# Nanobody mutations against a bacterial DNA polymerase beta domain-containing protein region

Target sequence: MKTFNEIKKRLSEQKPILLKKYKVNRLGIFGSYVRGDQHQSSDLDVLIDYEDAPSLITLIELEYYLSEIVGVKVDLVTNKGIKPQLKDSIIKEVVYV

Starting nanobody, numbered sequentially: QVQLQESGGGLVAAGGSLRLSCAASGNTSSINKLGWYRQAPGKERELVASIFLPGLINYADSVKGRFTISRDNAKNTVYLAMASLKPEDTAVYYCAAMVFKLGGLSRSGGTAIEYWGQGTQVTVSS

Predicted structure:
Amino acid sequence: MKTFNEIKKRLSEQKPILLKKYKVNRLGIFGSYVRGDQHQSSDLDVLIDYEDAPSLITLIELEYYLSEIVGVKVDLVTNKGIKPQLKDSIIKEVVYV
Amino acid sequence: QVQLQESGGGLVAAGGSLRLSCAASGNTSSINKLGWYRQAPGKERELVASIFLPGLINYADSVKGRFTISRDNAKNTVYLAMASLKPEDTAVYYCAAMVFKLGGLSRSGGTAIEYWGQGTQVTVSS
Repeated sequence: MKTFNEIKKRLSEQKPILLKKYKVNRLGIFGSYVRGDQHQSSDLDVLIDYEDAPSLITLIELEYYLSEIVGVKVDLVTNKGIKPQLKDSIIKEVVYV
Repeated sequence: QVQLQESGGGLVAAGGSLRLSCAASGNTSSINKLGWYRQAPGKERELVASIFLPGLINYADSVKGRFTISRDNAKNTVYLAMASLKPEDTAVYYCAAMVFKLGGLSRSGGTAIEYWGQGTQVTVSS
């Protein structure tokens, strides 16, 4: 099982290809893994920013791909997809990689 | 529906090479991901290599630099070239395909349907 630092490293390594192929210009982690209260069944909350909105199928592909890279289930969230009542708390805790 | 047929397994000496093939048939235009998994006796099935359209590739750490996944879209076939084989690579190797669908229960709003081949045995002698 990978540590938070290993997860950050693996995600950071993906930034060039995600930018080139998907125009994803920023990648961050939030939620239980950032707060340190994750458990074995916790999903990894990942935030992305992009210039052009990806298709829904593309978002599913990215979610599965990043899950394979980091070794835990990734819940992929777009900046525009953040529920308004959660936005302030997520932005304050997000760790960009 | 998607059907997958593996071939190319066998017995090989340590340090040797093999090339696995997986022919896909049926509704192959809907496939979003193709991959190779393996299962050694007494162990859980593990990912070996995967390829997503339009070309994102992932390898297990244990095979990086030794194994190469590739795809021939014209033949609807995915390959796994295995070099510098070790006895610990001994396993049944499975081809798998995923078709992503919208309207699932995940946060992204989609799910995956998995299709599996029957497996091909790779045995690496010391």

All structures and effects described here are computed predictions, not measurements.

## The CDR3 and CDR2 faces

Design 1 introduces F100A/L102P into the starting binder's CDR3, where Phe100 contacts target Ile60, Glu61 and Tyr64, and Leu102 contacts target Leu56 and Ile57. The predicted verdict is neutral, and the start remains the reference. Ala100 meets target Ile57 and Ile60, while Pro102 keeps both partners, suggesting that this hydrophobic patch tolerates smaller side chains.

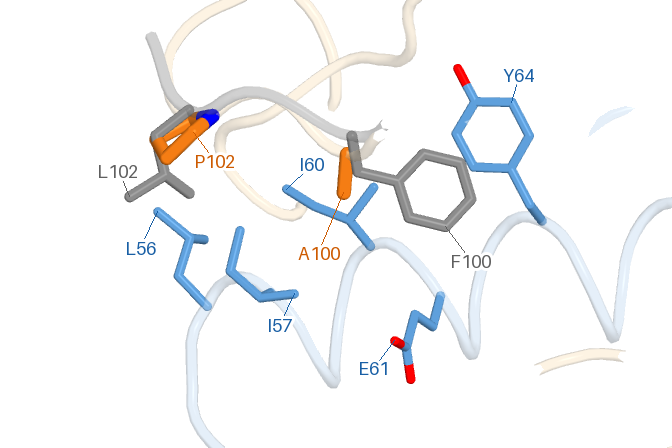
F100A/L102P beside target Leu56, Ile57, Ile60, Glu61 and Tyr64, with old side chains gray, new ones orange and target residues blue. The close-ups each come from a single predicted structure, whose polar contacts are dashed; the text goes by what most predictions agree on, which may be fewer bonds.

Design 2, N32M/F52E/L102F, again changes Leu102, along with CDR1 Asn32, hydrogen-bonded to target Glu61, and CDR2 Phe52, lying against target Tyr64, Tyr65 and Glu68. It is predicted to bind far more weakly than the reference. No reliable pose emerges, although a carboxylate near target Glu68 is one plausible liability.

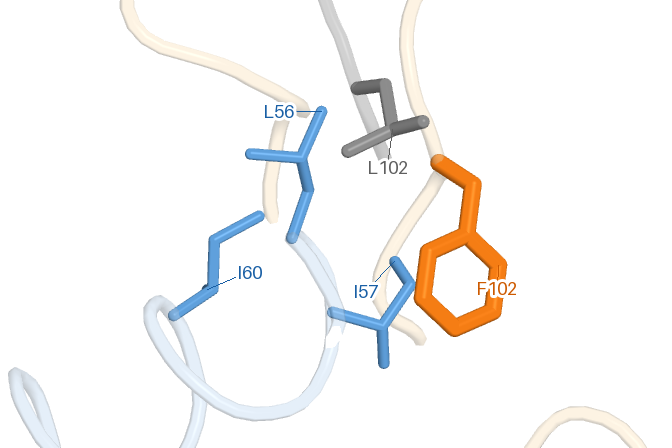
L102F overlaid on the reference pose, with target Leu56, Ile57 and Ile60.

Design 3, S50N/F52W, enlarges both Phe52 and Ser50, which hydrogen-bonds to target Glu68. Predicted engagement likely fades. The binder's placement is uncertain, so crowding around Glu68 is only a possible explanation.

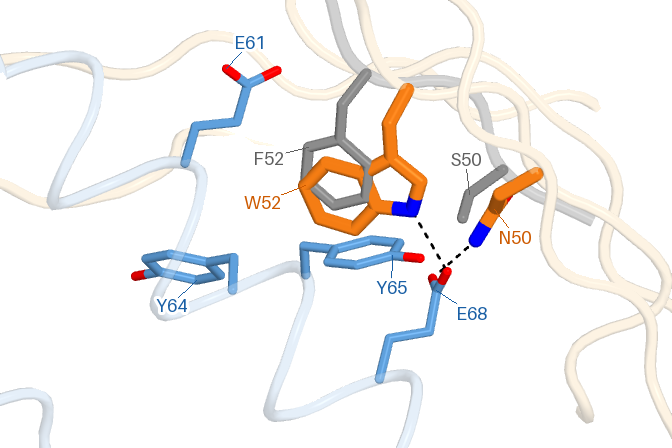
S50N/F52W with target Glu61, Tyr64, Tyr65 and Glu68.

Design 4, S50L/I57D/S106A, replaces Ser50, the CDR2 Ile57 that grazes target Tyr65, and CDR3 Ser106, which lacks a stable contact. Modelled association seems to deteriorate sharply. The pose is unresolved, but leucine cannot supply the serine's hydrogen bond, which may contribute.

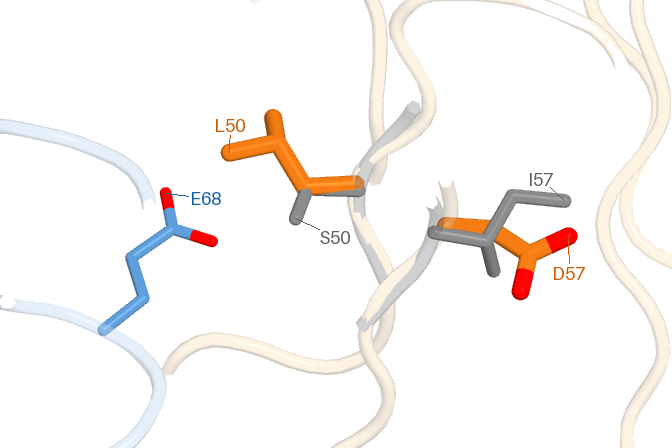
S50L/I57D overlaid on the reference pose, with target Glu68.

## The CDR2 turn and the surroundings of target Glu68

Design 5, L53S/P54S, alters the CDR2 turn, where Leu53 brushes target Tyr22 and Glu61 and Pro54 rests on Tyr22. The predicted verdict is a large gain, making this the reference. Ser53 only grazes Glu61, but Ser54 hydrogen-bonds to target Tyr22 and Glu61 and makes a backbone hydrogen bond with Lys21. Binder Leu56 also gains contact with Lys21. Small hydroxyl-bearing residues probably suit this polar edge, though the two mutations are not separated.

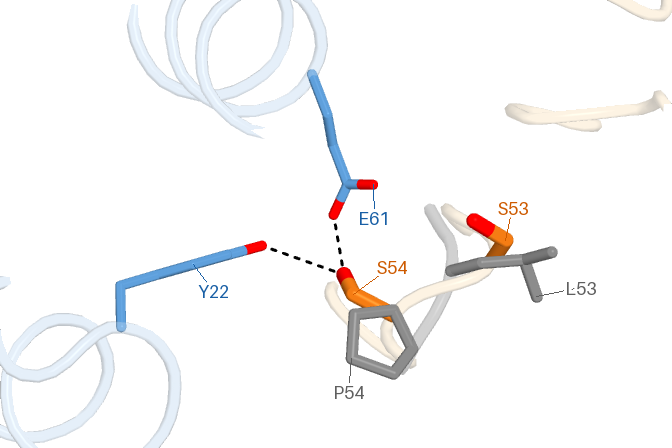
L53S/P54S with target Tyr22 and Glu61.

Design 6, K33R/N58F, changes CDR1 Lys33, salt-bridged to target Glu68, and CDR2 Asn58, now only lightly touching target Tyr65, Glu68 and Ile69. It is predicted to be the stronger binder and becomes the reference. Arg33 preserves the salt bridge, and Phe58 lies against Glu68 and Ile69. Added nonpolar contact with the charge pair intact may explain the combined gain.

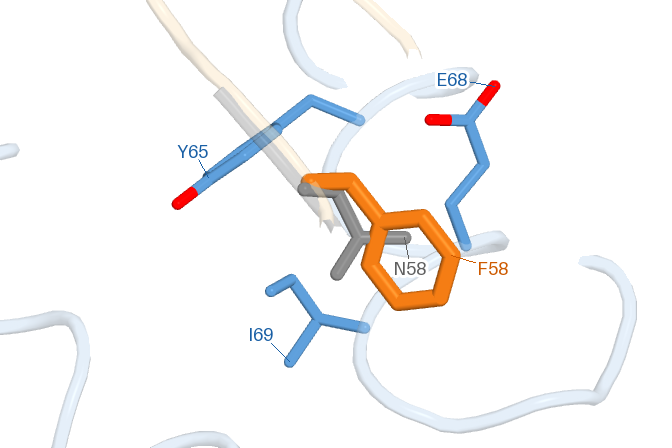
N58F with target Tyr65, Glu68 and Ile69.

Design 7, R33Y/S50R/F100N, replaces two partners of target Glu68, Arg33 and Ser50, plus Phe100, which covers target Ile57, Ile60, Glu61 and Tyr64. Engagement likely falls steeply in the prediction, with no dependable pose. Moving the positive charge to position 50 evidently does not rescue this combination.

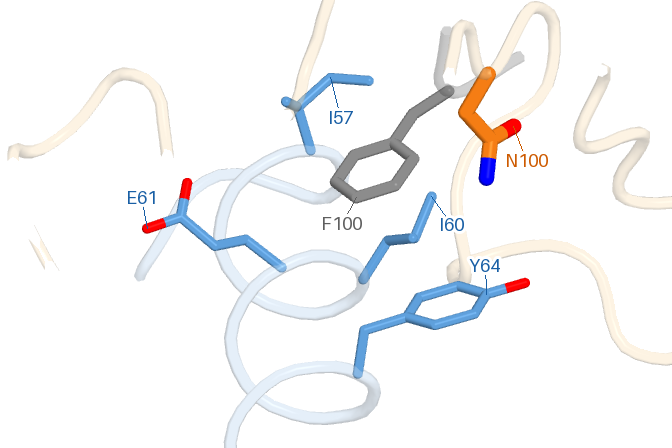
F100N overlaid on the reference pose, with target Ile57, Ile60, Glu61 and Tyr64.

Design 8, F52Y/R107I, changes Phe52, set against target Glu61, Tyr64, Tyr65 and Glu68, and CDR3 Arg107, which has no persistent partner in this reference. Predicted association seems to deteriorate. Tyr52 keeps the packing and adds hydrogen bonds to Glu68 and the Tyr65 backbone. Ile107 merely skims target Glu63 and Leu76, and Phe100 loses target Ile57. These contacts do not clearly explain the decline.

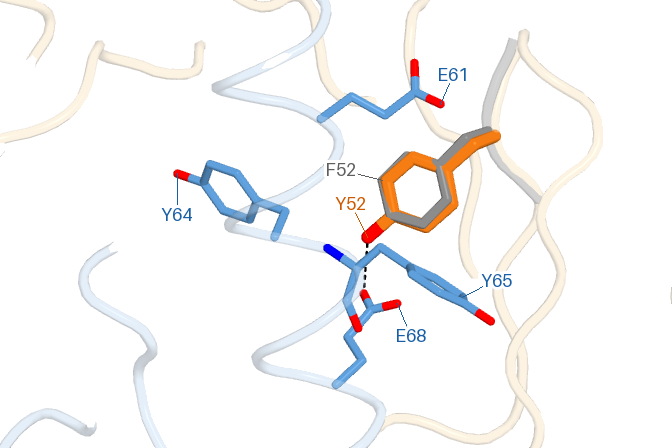
F52Y with target Glu61, Tyr64, Tyr65 and Glu68.

Design 9, R33D/L56M, reverses the charge facing target Glu68 and replaces CDR2 Leu56, which contacts target Ile17, Lys21, Tyr22 and Tyr65. The predicted verdict is a large loss. Without a trustworthy pose, repulsion between Asp33 and Glu68 is a reasonable but unconfirmed cause.

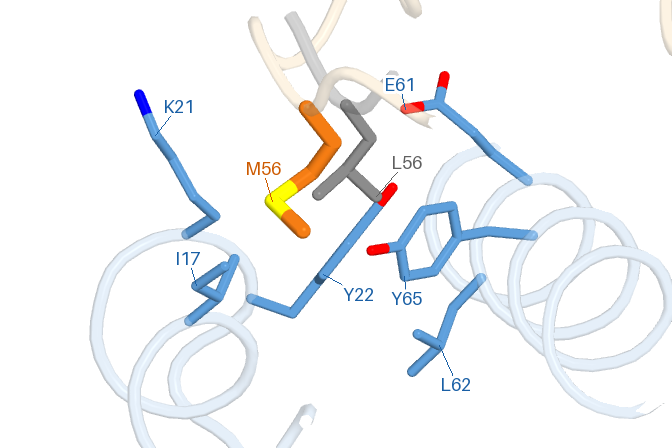
L56M with target Ile17, Lys21, Tyr22, Glu61, Leu62 and Tyr65.

## CDR2 packing and the CDR3 flank

Design 10, S54P/I57M/L102R, changes Ser54, bonded to target Lys21, Tyr22 and Glu61; binder Ile57, grazing target Tyr65; and Leu102, against target Leu56 and Ile57. It is predicted to bind more weakly than the reference. Pro54 retains only the backbone bond with Lys21, Met57 stays peripheral, and Arg102 contacts only target Leu56. Lost hydrogen bonds and a charge on the hydrophobic patch could both contribute.

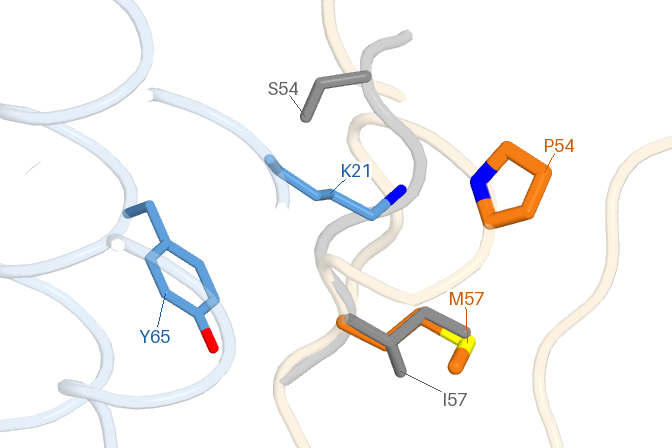
S54P/I57M with target Lys21 and Tyr65, the reference binder overlaid on the new pose.

Design 11, F52Y/L56F, alters the two CDR2 residues that share target Tyr65, with binder Leu56 also reaching Ile17, Lys21 and Tyr22. Predicted engagement likely remains steady, and the reference stands. Tyr52 hydrogen-bonds to Glu68, and Phe56 contacts target Tyr22, Glu61, Leu62 and Tyr65. Asn32 and Ser53 gain bonds to Glu61, while Ser54 trades its Lys21 and Tyr22 bonds for a backbone bond with Tyr22. The exchanges may cancel.

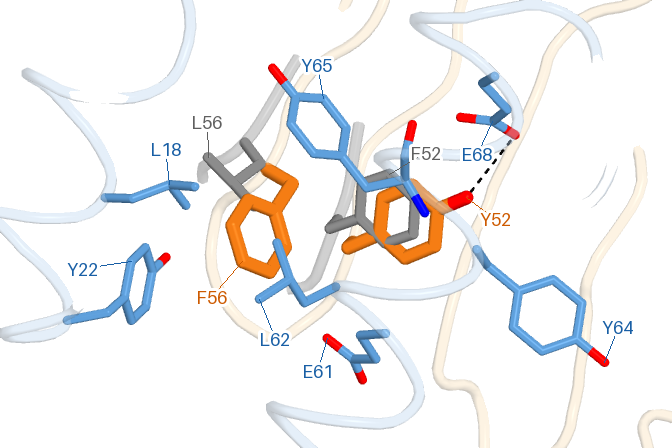
F52Y/L56F with target Leu18, Tyr22, Glu61, Leu62, Tyr64, Tyr65 and Glu68.

Design 12, F52Y/L105D, pairs the same change at Phe52 with one at CDR3 Leu105, which has no lasting target contact. Modelled association seems to hold, and neither mutation is kept. Tyr52 again bonds to Glu68 and the Tyr65 backbone, while Asp105 remains unengaged. Extra hydrogen bonds need not help, perhaps because they replace bonds to water.

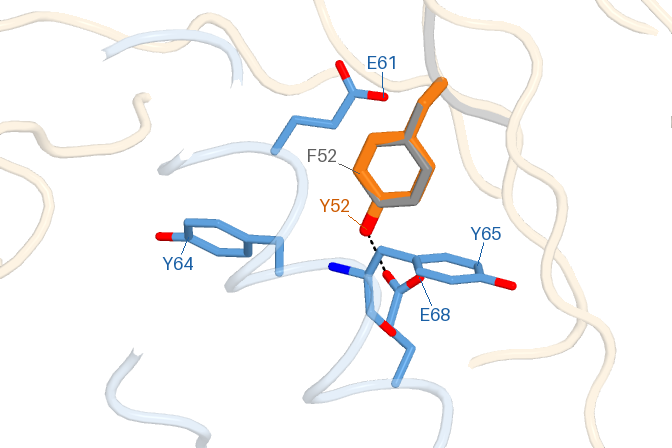
F52Y with target Glu61, Tyr64, Tyr65 and Glu68.

Design 13, L56F/R107I/G110A, changes binder Leu56 beside target Tyr22 and Tyr65, the unpartnered Arg107, and CDR3 Gly110, which brushes target Ile60. The predicted verdict is a gain, and this becomes the reference. Phe56 packs as in design 11, again with Asn32 and Ser53 bonding to Glu61 and Ser54 losing its earlier Lys21 and Tyr22 bonds. Ile107 now covers target Leu59, Ile60 and Leu76, and Ala110 meets Ile60. Since L56F and R107I each appeared earlier without a gain, the benefit may depend on this combined hydrophobic packing.

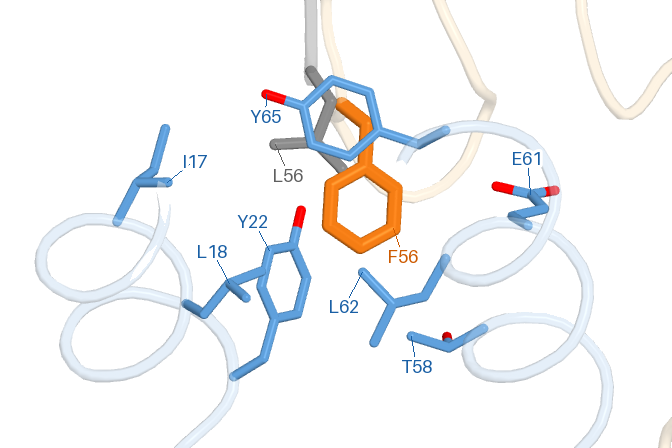
L56F with target Ile17, Leu18, Tyr22, Thr58, Glu61, Leu62 and Tyr65.

Design 14, F52Y/F100L/L105D, changes Phe52 in its usual site, Phe100 on target Ile60, Glu61 and Tyr64, and Leu105, now grazing target Leu56. It is predicted to be the stronger binder and becomes the reference. Tyr52 adds its Glu68 hydrogen bond, Leu100 contacts only Ile60, and Asp105 stays marginal. Design 12 makes F100L a tempting explanation, but the background differs, and the contacts do not settle the cause.

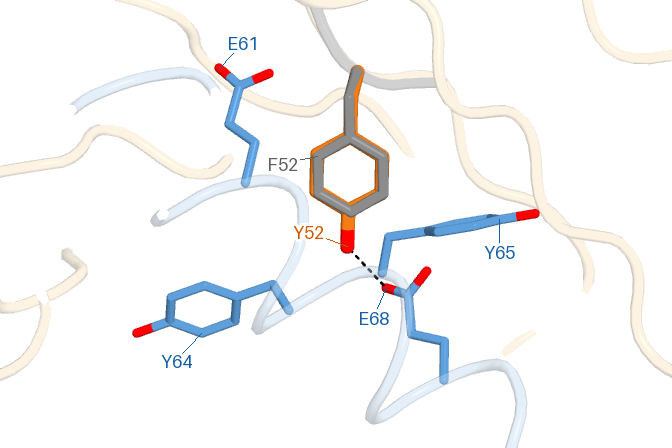
F52Y with target Glu61, Tyr64, Tyr65 and Glu68.

## CDR1 and the CDR2 turn

Design 15, R33F/F56L, replaces Arg33, paired with target Glu68, and Phe56, set among target Tyr22, Thr58, Glu61, Leu62 and Tyr65. Predicted engagement likely fades markedly. Phe33 scarcely reaches Glu68. Binder Leu56 keeps Tyr22, Leu62 and Tyr65, but Ser53 loses its backbone bond with Glu61 and Ser54 loses Thr58. Because earlier references accommodate leucine at 56, the missing salt bridge is the likelier cause.

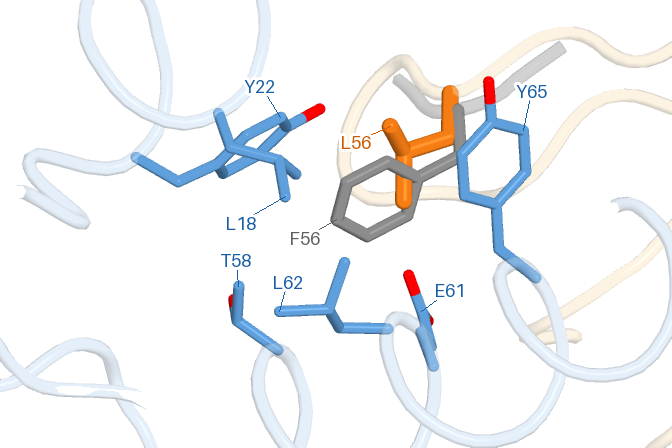
F56L with target Leu18, Tyr22, Thr58, Glu61, Leu62 and Tyr65.

Design 16, R33Y/S53L/S106P, again removes Arg33, together with Ser53, bonded to target Glu61, and Ser106, skimming target Leu56. Modelled association seems to deteriorate greatly. Tyr33 hydrogen-bonds to Glu68, Leu53 keeps only the backbone bond with Glu61, and Pro106 has no stable partner. Weaker polar pairing with both glutamates plausibly underlies the loss.

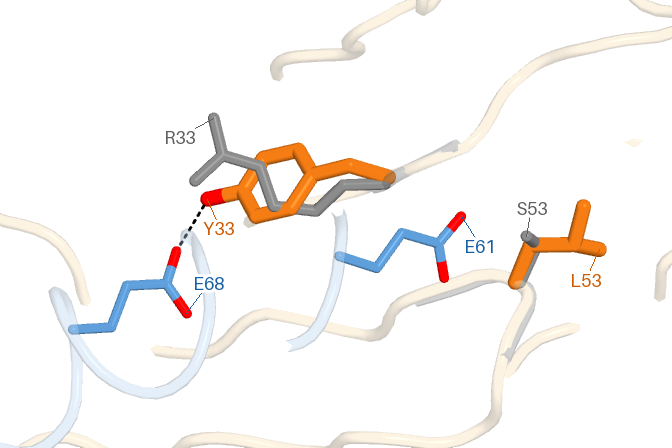
R33Y/S53L with target Glu61 and Glu68.

Design 17, S54K/A110V, enlarges Ser54, which bonds to target Tyr22, Thr58 and Glu61, and Ala110, which rests on target Ile60. The predicted verdict is a loss. Lys54 keeps the backbone bonds and lies along target Ile57, Thr58 and Glu61, but lacks the serine's side-chain hydrogen bonds. Val110 still meets Ile60, while Leu102 loses target Ile57 and Ile107 loses Leu59. The added bulk may displace neighbouring contacts.

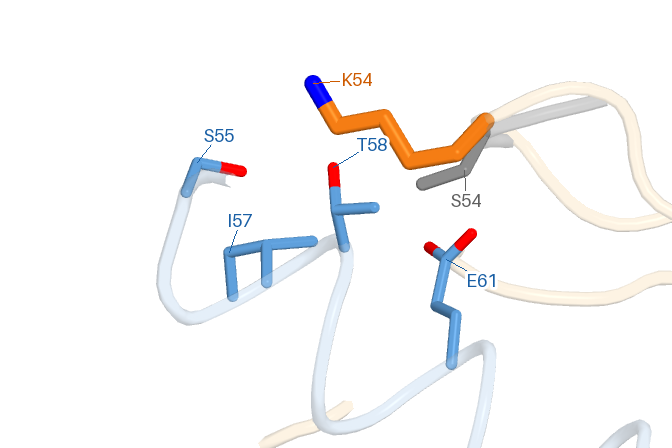
S54K with target Ser55, Ile57, Thr58 and Glu61.

## The complete interface

Design 14 is the best overall, with a confidently modelled interface and far stronger predicted binding than the start. It carries K33R/F52Y/L53S/P54S/L56F/N58F/F100L/L105D/R107I/G110A.

Final sequence: QVQLQESGGGLVAAGGSLRLSCAASGNTSSINRLGWYRQAPGKERELVASIYSSGFIFYADSVKGRFTISRDNAKNTVYLAMASLKPEDTAVYYCAAMVLKLGGDSISGATAIEYWGQGTQVTVSS

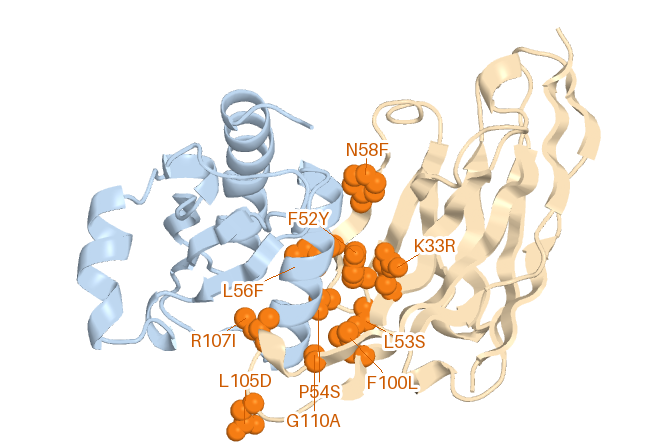
The final complex, with the target pale blue, the binder pale orange and side chains that differ from the start as orange spheres.

The predictions favor polar partners for two glutamates on the target's helical face. Target Glu68 is best served by a positive residue at binder position 33, arginine in the final design, together with Ser50. Target Glu61 pairs with binder Asn32, Ser53 and Ser54. Around these, they favor phenylalanine or tyrosine at 52 against target Tyr64 and Tyr65, and phenylalanine at 56 and 58, reaching target Tyr22, Leu62 and Ile69.

In CDR3, the favored residues are aliphatic: Leu100, Leu102, Ile107 and Ala110 cover target Leu56, Ile57, Leu59, Ile60 and Leu76. Binder Met98 and Ala112 on target Tyr64, and the framework salt bridge from Asp61 to target Arg10, persist but are untested.

The predictions argue against losing the positive charge at 33, enlarging Ser50, replacing the serines at 53 and 54 with bulkier residues, or placing glutamate or tryptophan at 52. Every design combines mutations, so these preferences are inferences from patterns rather than isolated effects.